# Substitutions in a minibinder against a Bacteroidota acyltransferase

The starting design is a 64-residue minibinder that lays two helices against a largely hydrophobic, helical patch of an acyltransferase from Bacteroidota. All structures here are models, and every effect on binding is a prediction drawn from them.

Target sequence: MTGRDQFKKYELIINILVSVFKSLGRGGNLFLLKFFRNTNGKLGLLLRYVFLKNLAKKVGSNVSIQPGVFLFGLENIEFGNNVSIHPMCYIEGAGGIIIGNDVSIAHSTTLISTSHTWDDISIPIKYNKEISSLIVIENDVWLGCAVRILSGVRLGTRSIVAAGAIVNKSFEKNSLIGGVPAKLIKKINEY

Starting design: MKGFSLEDRLTLAVIYKILVILYRRGINGVKDKAKILLDLFKMFLDVDKYFDEDGNPKPALYED

Structure prediction before any mutation:
């Protein structure tokens, strides 16, 4: 029985849990999401989903957040259906992040939707103005482990990012990309 | 509590306590839904063995 099948079976109970924990407010759900960050097993997956549902901008069905995942700016993050976030990912959504359907993000991968500018030479870079720019991961995308997706990047449907890549620009659908900085390796087969 | 890891038992203890608090002090809509979840606990666990009337875990929760 897949996680998708189990989710459908228990959807009513999940919705009741979401509703009950919503009464703890945003602060309560943030605390509990942090408290259970490293809880293993199906119970941890269930609880993190419940808290995520009360925190993120949108959350579809069958979204799994594995242990050790750090999530910031959740009010600006949308998750589609059938999304898997593997251990130790770092996801910062202050500039917005849209994750589509059927997306898998392998362990230790980073999404960062902000960047510092360096235009003002009179002050250190760390104090220069930040730029926020939306990240979009379209449907049927697989991000390898230890990938870095930088602000403003759009990855087209049915794309694969090789492990260790630093993606600082957008790529069209059906792309296999990799490297530092990431480049198109080849176009892959289409639907 | 046979078949449950220590981590699961600690997790259930936290969640059960929160549900008891919400049942007692929650507004009517929350109270009703918390009651449903507490009744589900009773269907699958001997809650009187593992929790006191305030929702605090008893030693039996951590014993096999």
């Amino acid at each position: 029985m897949t996680g998708r099948d189990q989710f459908k079976k228990y959807e009513l109970i999940i919705n009741i849990l979401v509703s009950v924990f919503k009464s703890l407010g945003r602060g309560g759900n943030l605390f509990l999401l942090k408290f259970f960050r490293n809880t293993n097993g199906k119970l941890g997956l269930l609880l993190r989903y419940v808290f995520l549902k009360n925190l993120a901008k949108k959350v579809g069905s069958n979204v799994s957040i594995q242990p050790g995942v750090f999530l910031f700016g959740l009010e600006n993050i949308e998750f589609g259906n059938n999304v898997s976030i593997h251990p130790m990912c770092y996801i910062e959504g202050a500039g917005g992040i849209i994750i589509g359907n059927d997306v898998s993000i392998a362990h230790s991968t980073t999404l960062i939707s902000t960047s510092h500018t360096w235009d003002d030479i009179s002050i250190p870079i760390k104090y220069n103005k930040e730029i926020s720019s939306l990240i979009v991961i379209e449907n049927d995308v697989w991000l390898g482990c230890a990938v870095r997706i930088l602000s403003g990047v759009r990855l087209g449907t049915r794309s694969i990012v090789a492990a260790g890549a630093i993606v600082n620009k957008s790529f069209e659908k059906n792309s296999l990309i990799g490297g530092v900085p990431a480049k198109l390796i080849k176009k892959i087969n289409e639907y | 509590m046979k078949g449950f890891s220590l981590e699961d038992r600690l997790t259930l203890a936290v969640i059960y306590k929160i549900l008891v608090i919400l049942y007692r002090r929650g507004i009517n809509g929350v109270k009703d839904k918390a009651k449903i979840l507490l009744d589900l606990f009773k269907m699958f666990l001997d809650v009187d063995k593992y929790f006191d009337e305030d929702g605090n875990p008893k030693p039996a929760l951590y014993e096999d």

On binder helix 1, Thr11, Leu12, Val14, Ile15 and Ile18 cover the target's Phe21, Leu32, Phe35, Phe36, Leu43 and Leu47. Glu7 meets a target loop at one end, and Leu22 meets target Leu24 at the other. On binder helix 2, Lys33, Leu37 and Leu40 lie along the target helix spanning Ile13 to Val20.

Each round makes one substitution in the binder and is compared with the baseline, the best design up to that point.

## The connecting loop and its flanking helices

Round 1 tests Gly26Asp in the loop between the binder's helices, where the glycine has no stable target contact. Against the baseline, it is predicted to give a better binder, and it is carried forward. Asp26 also stays off the target, but binder Asn28 now touches target Ser23 and hydrogen-bonds to its backbone, while binder Leu22 loses its packing against target Leu24. The aspartate may act indirectly, by shaping the loop.

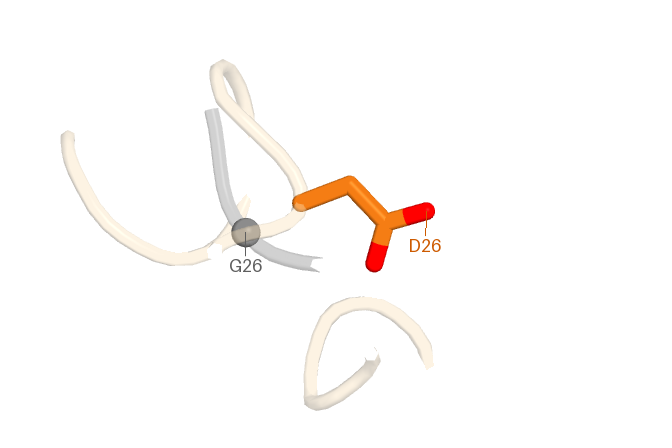
Gly26Asp, with no target residue near enough to draw; close-ups show the old side chain in gray, the new in orange and target residues in blue. In every panel, a dashed line is a polar contact in that particular model; some don't hold up in repeat predictions, and the text doesn't count them.

Round 2 tests Leu37Tyr in helix 2, where the leucine rests against target Ile16, Leu17 and Val20. Should it be adopted, the target is expected to be held far more weakly. The model no longer places the binder reliably, plausibly because a large, hydroxyl-tipped ring fits this aliphatic surface poorly.

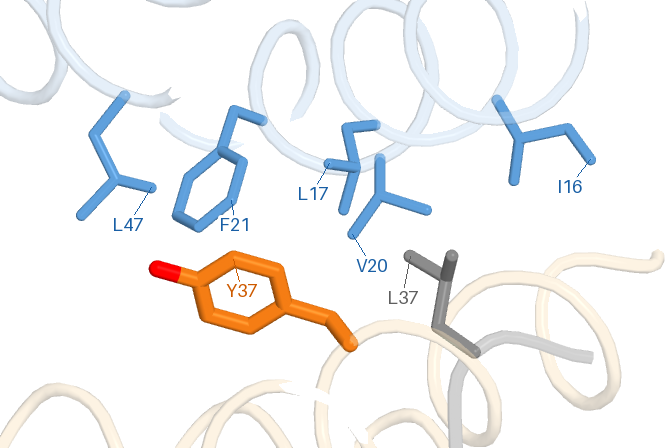
Leu37Tyr with target Ile16, Leu17, Val20, Phe21 and Leu47.

Round 3 introduces Leu22Arg in helix 1, replacing a leucine that only grazes target Val20, Ser23 and Leu24. The result is a predicted decline in binding. Arg22 lies against target Val20 and Leu24 and hydrogen-bonds to Ser23, and binder Val30 also reaches target Val20. These gains may not repay the cost of placing a charge beside nonpolar residues.

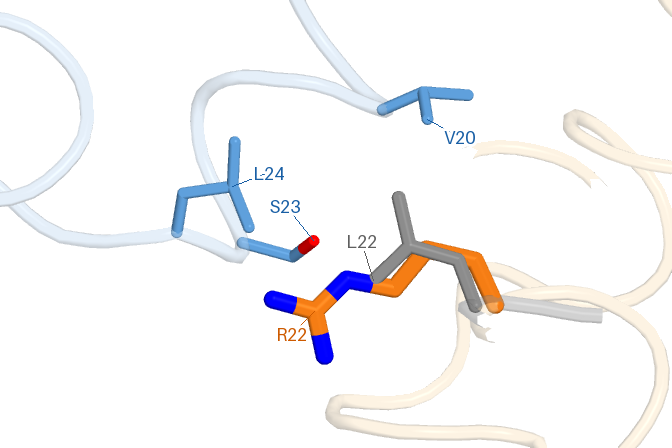
Leu22Arg with target Val20, Ser23 and Leu24.

Round 4 tests Lys33Ala in helix 2, where the lysine touches and hydrogen-bonds to target Ser19. Under this substitution, modelled binding is worse. Ala33 merely brushes target Ile16 and Val20, and probably lacks both the reach and the polar tip that suit the serine.

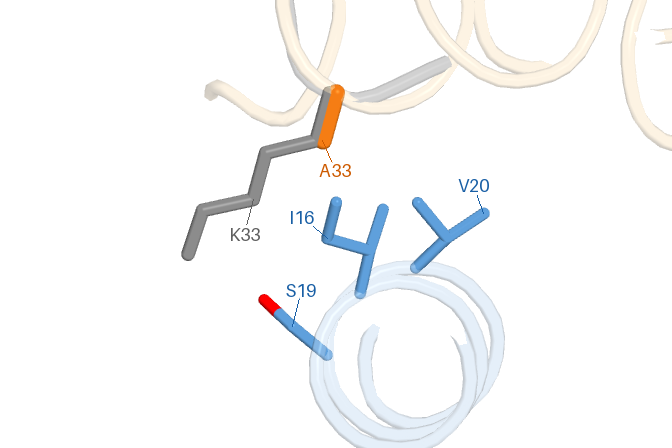
Lys33Ala with target Ile16, Ser19 and Val20.

## The N-terminal loop and the helix faces

Round 5 tests Gly3Asp, at an N-terminal loop position with no lasting target contact. Introduced into the binder, it gives an improved predicted affinity and joins Gly26Asp in the baseline. Asp3 makes no lasting contact either, so the contacts do not explain the gain.

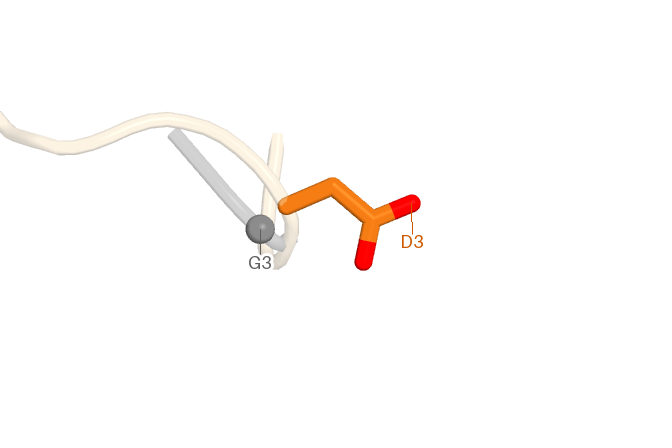
Gly3Asp, with no target residue near enough to draw.

Round 6 tests Val14Ile in helix 1, where the valine now sits against target Phe36. The computed call is no appreciable difference, and valine stays. Ile14 reaches target Phe35 as well, so the site seems to accept a slightly larger β-branched residue without rewarding it.

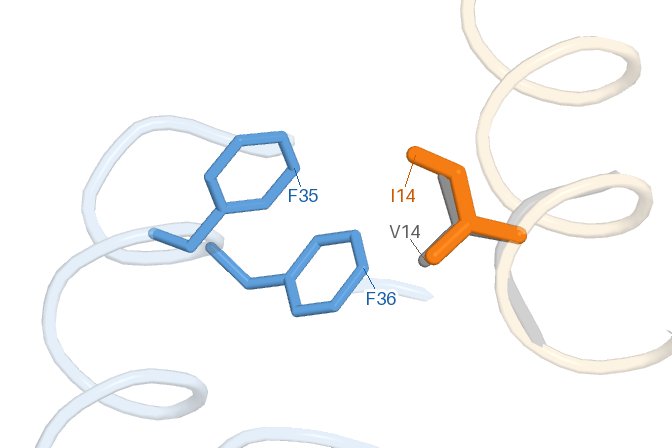
Val14Ile with target Phe35 and Phe36.

Round 7 tests Leu37His, again replacing the leucine that covers target Ile16, Leu17 and Val20. Relative to the baseline, it is predicted to leave a much poorer binder. No dependable bound arrangement emerges. Histidine is smaller than tyrosine, but its polar ring is probably just as ill suited to these side chains.

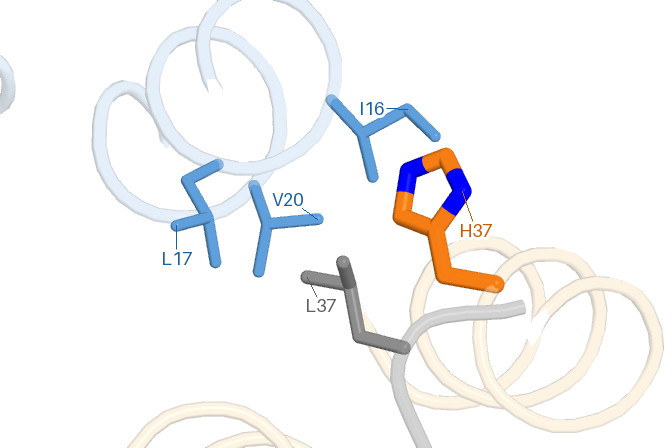
Leu37His with target Ile16, Leu17 and Val20.

Round 8 tests Leu37Gln against the same nonpolar patch. With it in place, the target is expected to be held far more weakly. The binder's placement is again uncertain. Glutamine is flexible and near leucine in size, so ring bulk cannot be the whole explanation; all three replacements bring a polar group to a surface that appears to need hydrocarbon.

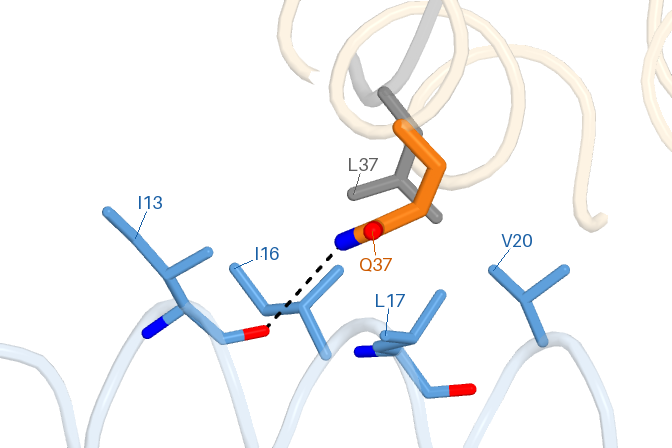
Leu37Gln with target Ile13, Ile16, Leu17 and Val20.

Round 9 introduces Val14Met in place of the valine beside target Phe36. What follows is a steep decline in predicted binding. Met14 touches target Phe35 and Phe36, just as isoleucine does, so the contacts do not account for the difference. A compact, β-branched shape may fit here better than a long, flexible one.

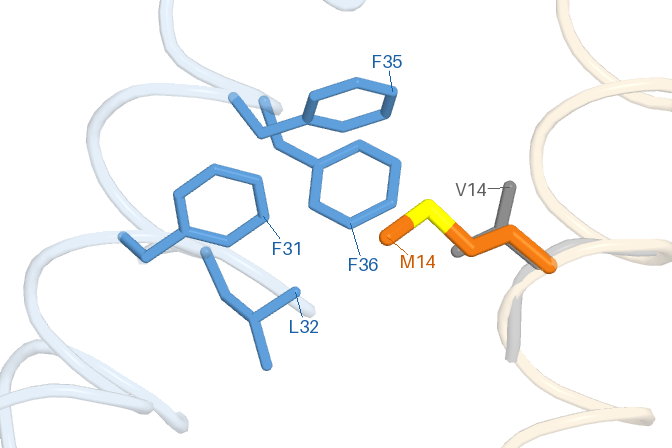
Val14Met with target Phe31, Leu32, Phe35 and Phe36.

## The connecting loop and the length of helix 1

Round 10 tests Asn28Phe, at the loop residue that touches target Ser23 and hydrogen-bonds to its backbone. Under this substitution, computed binding is far worse. The model cannot settle on a complex. A phenyl ring offers no side-chain hydrogen bond and may also disturb the loop's shape.

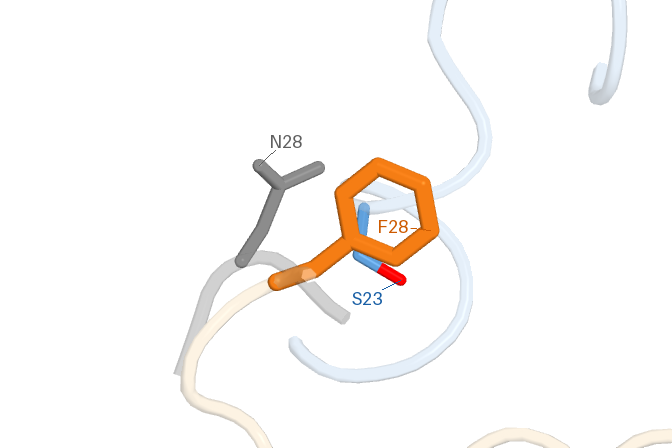
Asn28Phe with target Ser23.

Round 11 tests Ile15Phe in helix 1, where the isoleucine nestles among target Phe21, Phe36 and Leu47. It gives a predicted affinity that is severely compromised. The binding geometry becomes unreliable. Since both residues are hydrophobic, the likely cause is a ring too large or rigid for the space.

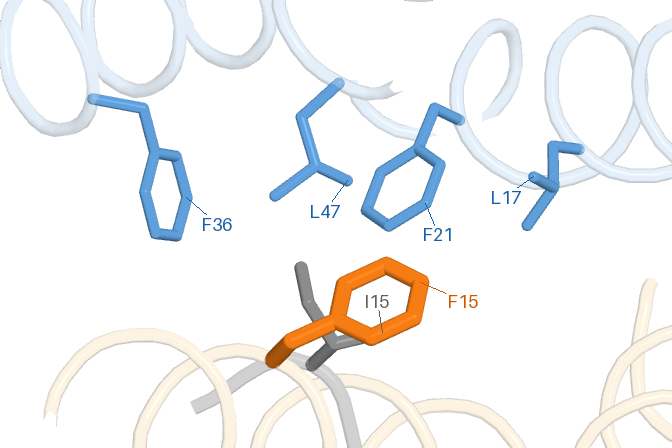
Ile15Phe with target Leu17, Phe21, Phe36 and Leu47.

Round 12 tests Leu22Gly, removing the side chain that skims target Val20, Ser23 and Leu24. The modelled verdict is far worse. No trustworthy docked position is found. Glycine gives up nonpolar cover and tends to destabilize helices; the milder loss with arginine fits this reading, since arginine retains an aliphatic stem and favors helices.

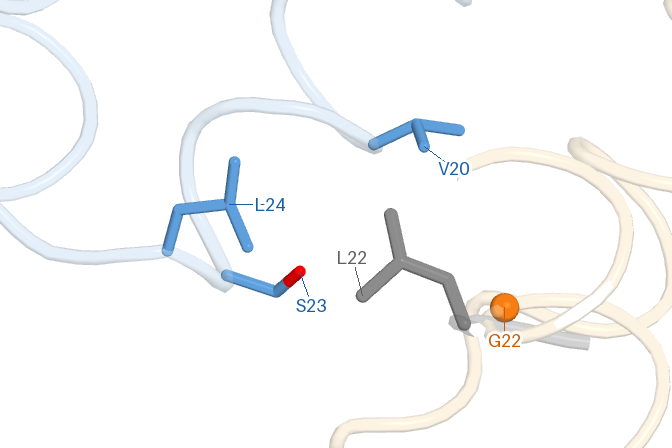
Leu22Gly with target Val20, Ser23 and Leu24.

Round 13 tests Glu7Gln in helix 1, where the glutamate touches target Thr39 and hydrogen-bonds to Asn40, including its backbone. Against the baseline, it is predicted to leave binding essentially unchanged, and it is not kept. Gln7 still touches Thr39 and bonds to the backbone of target Asn38 and Asn40, while binder Leu22 settles against target Val20. The negative charge appears dispensable.

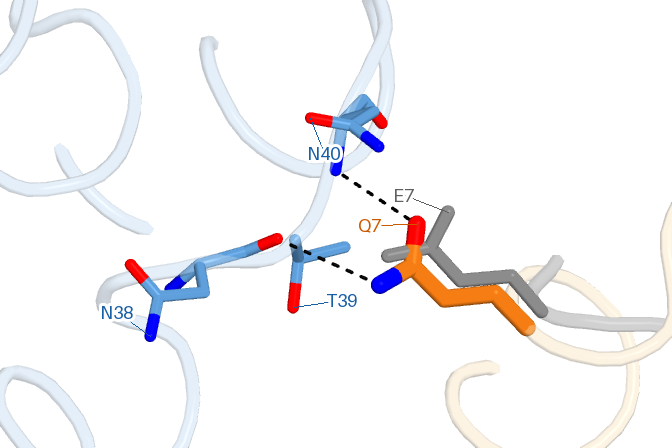
Glu7Gln with target Asn38, Thr39 and Asn40.

## Contacts with the target's Ile16–Val20 stretch and Asn40 loop

Round 14 tests Lys33Glu, reversing the charge of the residue bonded to target Ser19. Were it adopted, the target would be held more weakly, according to the prediction. Glu33 rests against target Ile16 and loses the serine contact, perhaps because it is shorter and oppositely charged.

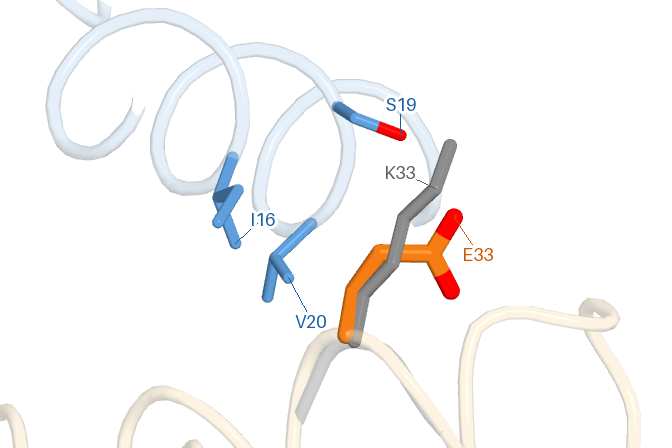
Lys33Glu with target Ile16, Ser19 and Val20.

Round 15 introduces Lys33Gln at the same contact with target Ser19. The computed result is a decline in binding. Gln33 keeps a hydrogen bond to the serine but no longer lies against it, so that bond alone seems insufficient. Alanine, glutamate and glutamine all lack lysine's length and positive charge, and either could matter.

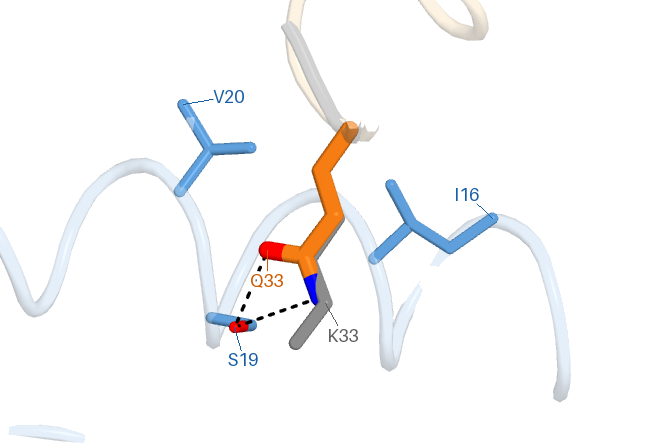
Lys33Gln with target Ile16, Ser19 and Val20.

Round 16 tests Leu19Asn in helix 1, where the leucine makes only glancing contact with target Val20. With this substitution, predicted binding is much worse. The model yields no reliable complex. So light a contact hardly explains the loss; the leucine may support the binder's own fold, which a polar residue of low helix propensity could weaken.

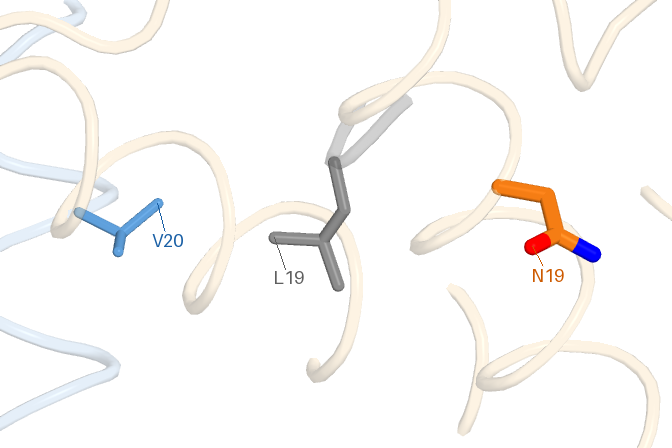
Leu19Asn, laid onto the earlier design's pose, with target Val20.

Round 17 tests Glu7Pro, replacing the glutamate that engages target Thr39 and Asn40. Predicted affinity is roughly conserved, and the baseline stands. Pro7 has no persistent target contact, while binder Asp8 now touches target Leu43. Proline is often tolerated near the start of a helix, and the lost hydrogen bonds appear to contribute little.

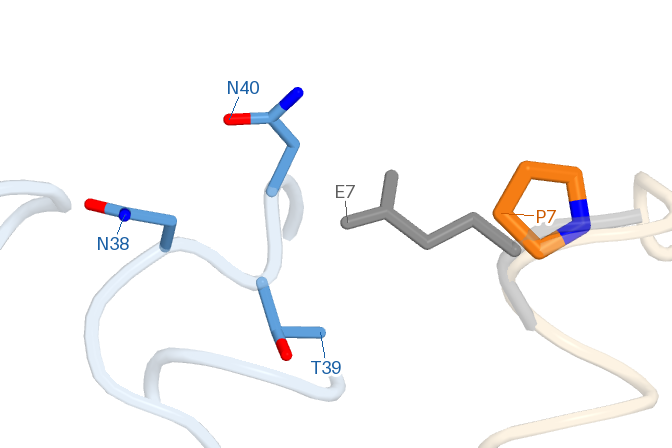
Glu7Pro with target Asn38, Thr39 and Asn40.

Round 18 tests Ala34Ile in helix 2, where the alanine scarcely reaches target Val20. The computed call is better, and the substitution is retained. Ile34 sits firmly against Val20, and binder Leu22 regains target Leu24. Binder Glu7 loses its contact with target Thr39, while binder Asn28 and Val30 lose, respectively, the backbone hydrogen bond and the packing at target Ser23. Fuller hydrophobic cover probably outweighs these peripheral losses.

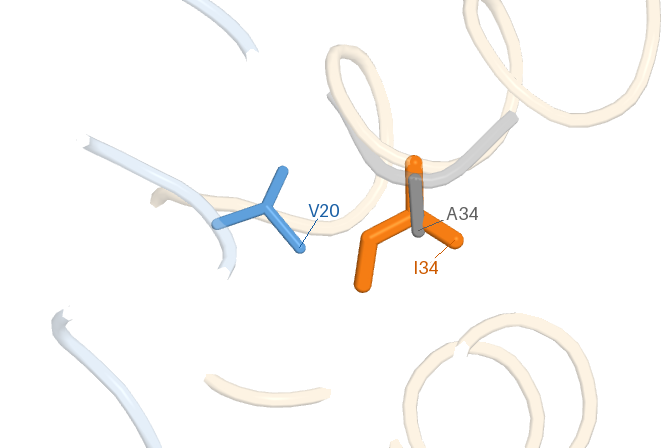
Ala34Ile with target Val20.

## The resulting design

The best design combines Gly3Asp, Gly26Asp and Ala34Ile. It is predicted to bind far better than the starting design, and its interface is modelled with confidence.

Final design: MKDFSLEDRLTLAVIYKILVILYRRDINGVKDKIKILLDLFKMFLDVDKYFDEDGNPKPALYED

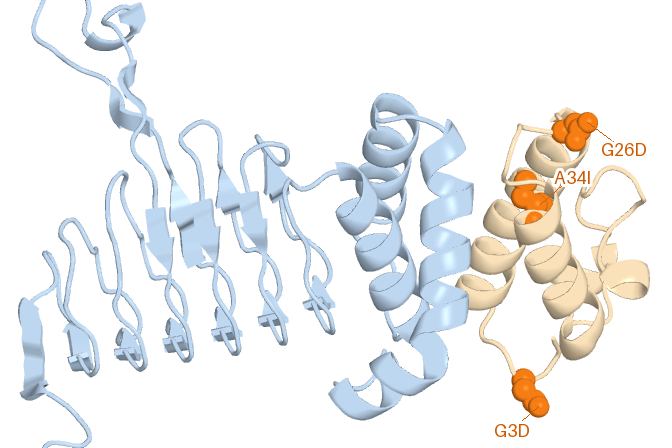
The final complex, with the target in pale blue, the binder in pale orange and side chains that differ from the start as orange spheres.

## What the target favors

The predictions favor well-fitted aliphatic side chains at the center of the interface. On the binder, these are Leu37 against target Ile16, Leu17 and Val20; Ile34 against target Val20; Ile15 among target Phe21, Phe36 and Leu47; and valine or isoleucine at position 14 beside target Phe36. Binder Thr11, Leu12, Ile18 and Ile36 extend this surface but are untested. Leucine is preferred at binder positions 19 and 22, even where its target contact is light.

At the edges, the models favor binder Lys33 beside target Ser19, asparagine over phenylalanine at position 28, and aspartate over glycine at positions 3 and 26, away from the target. Binder position 7 accepts glutamate, glutamine or proline. The predictions argue against polar groups at 19 and 37, phenylalanine at 15, methionine at 14, arginine or glycine at 22, and alanine, glutamate or glutamine at 33.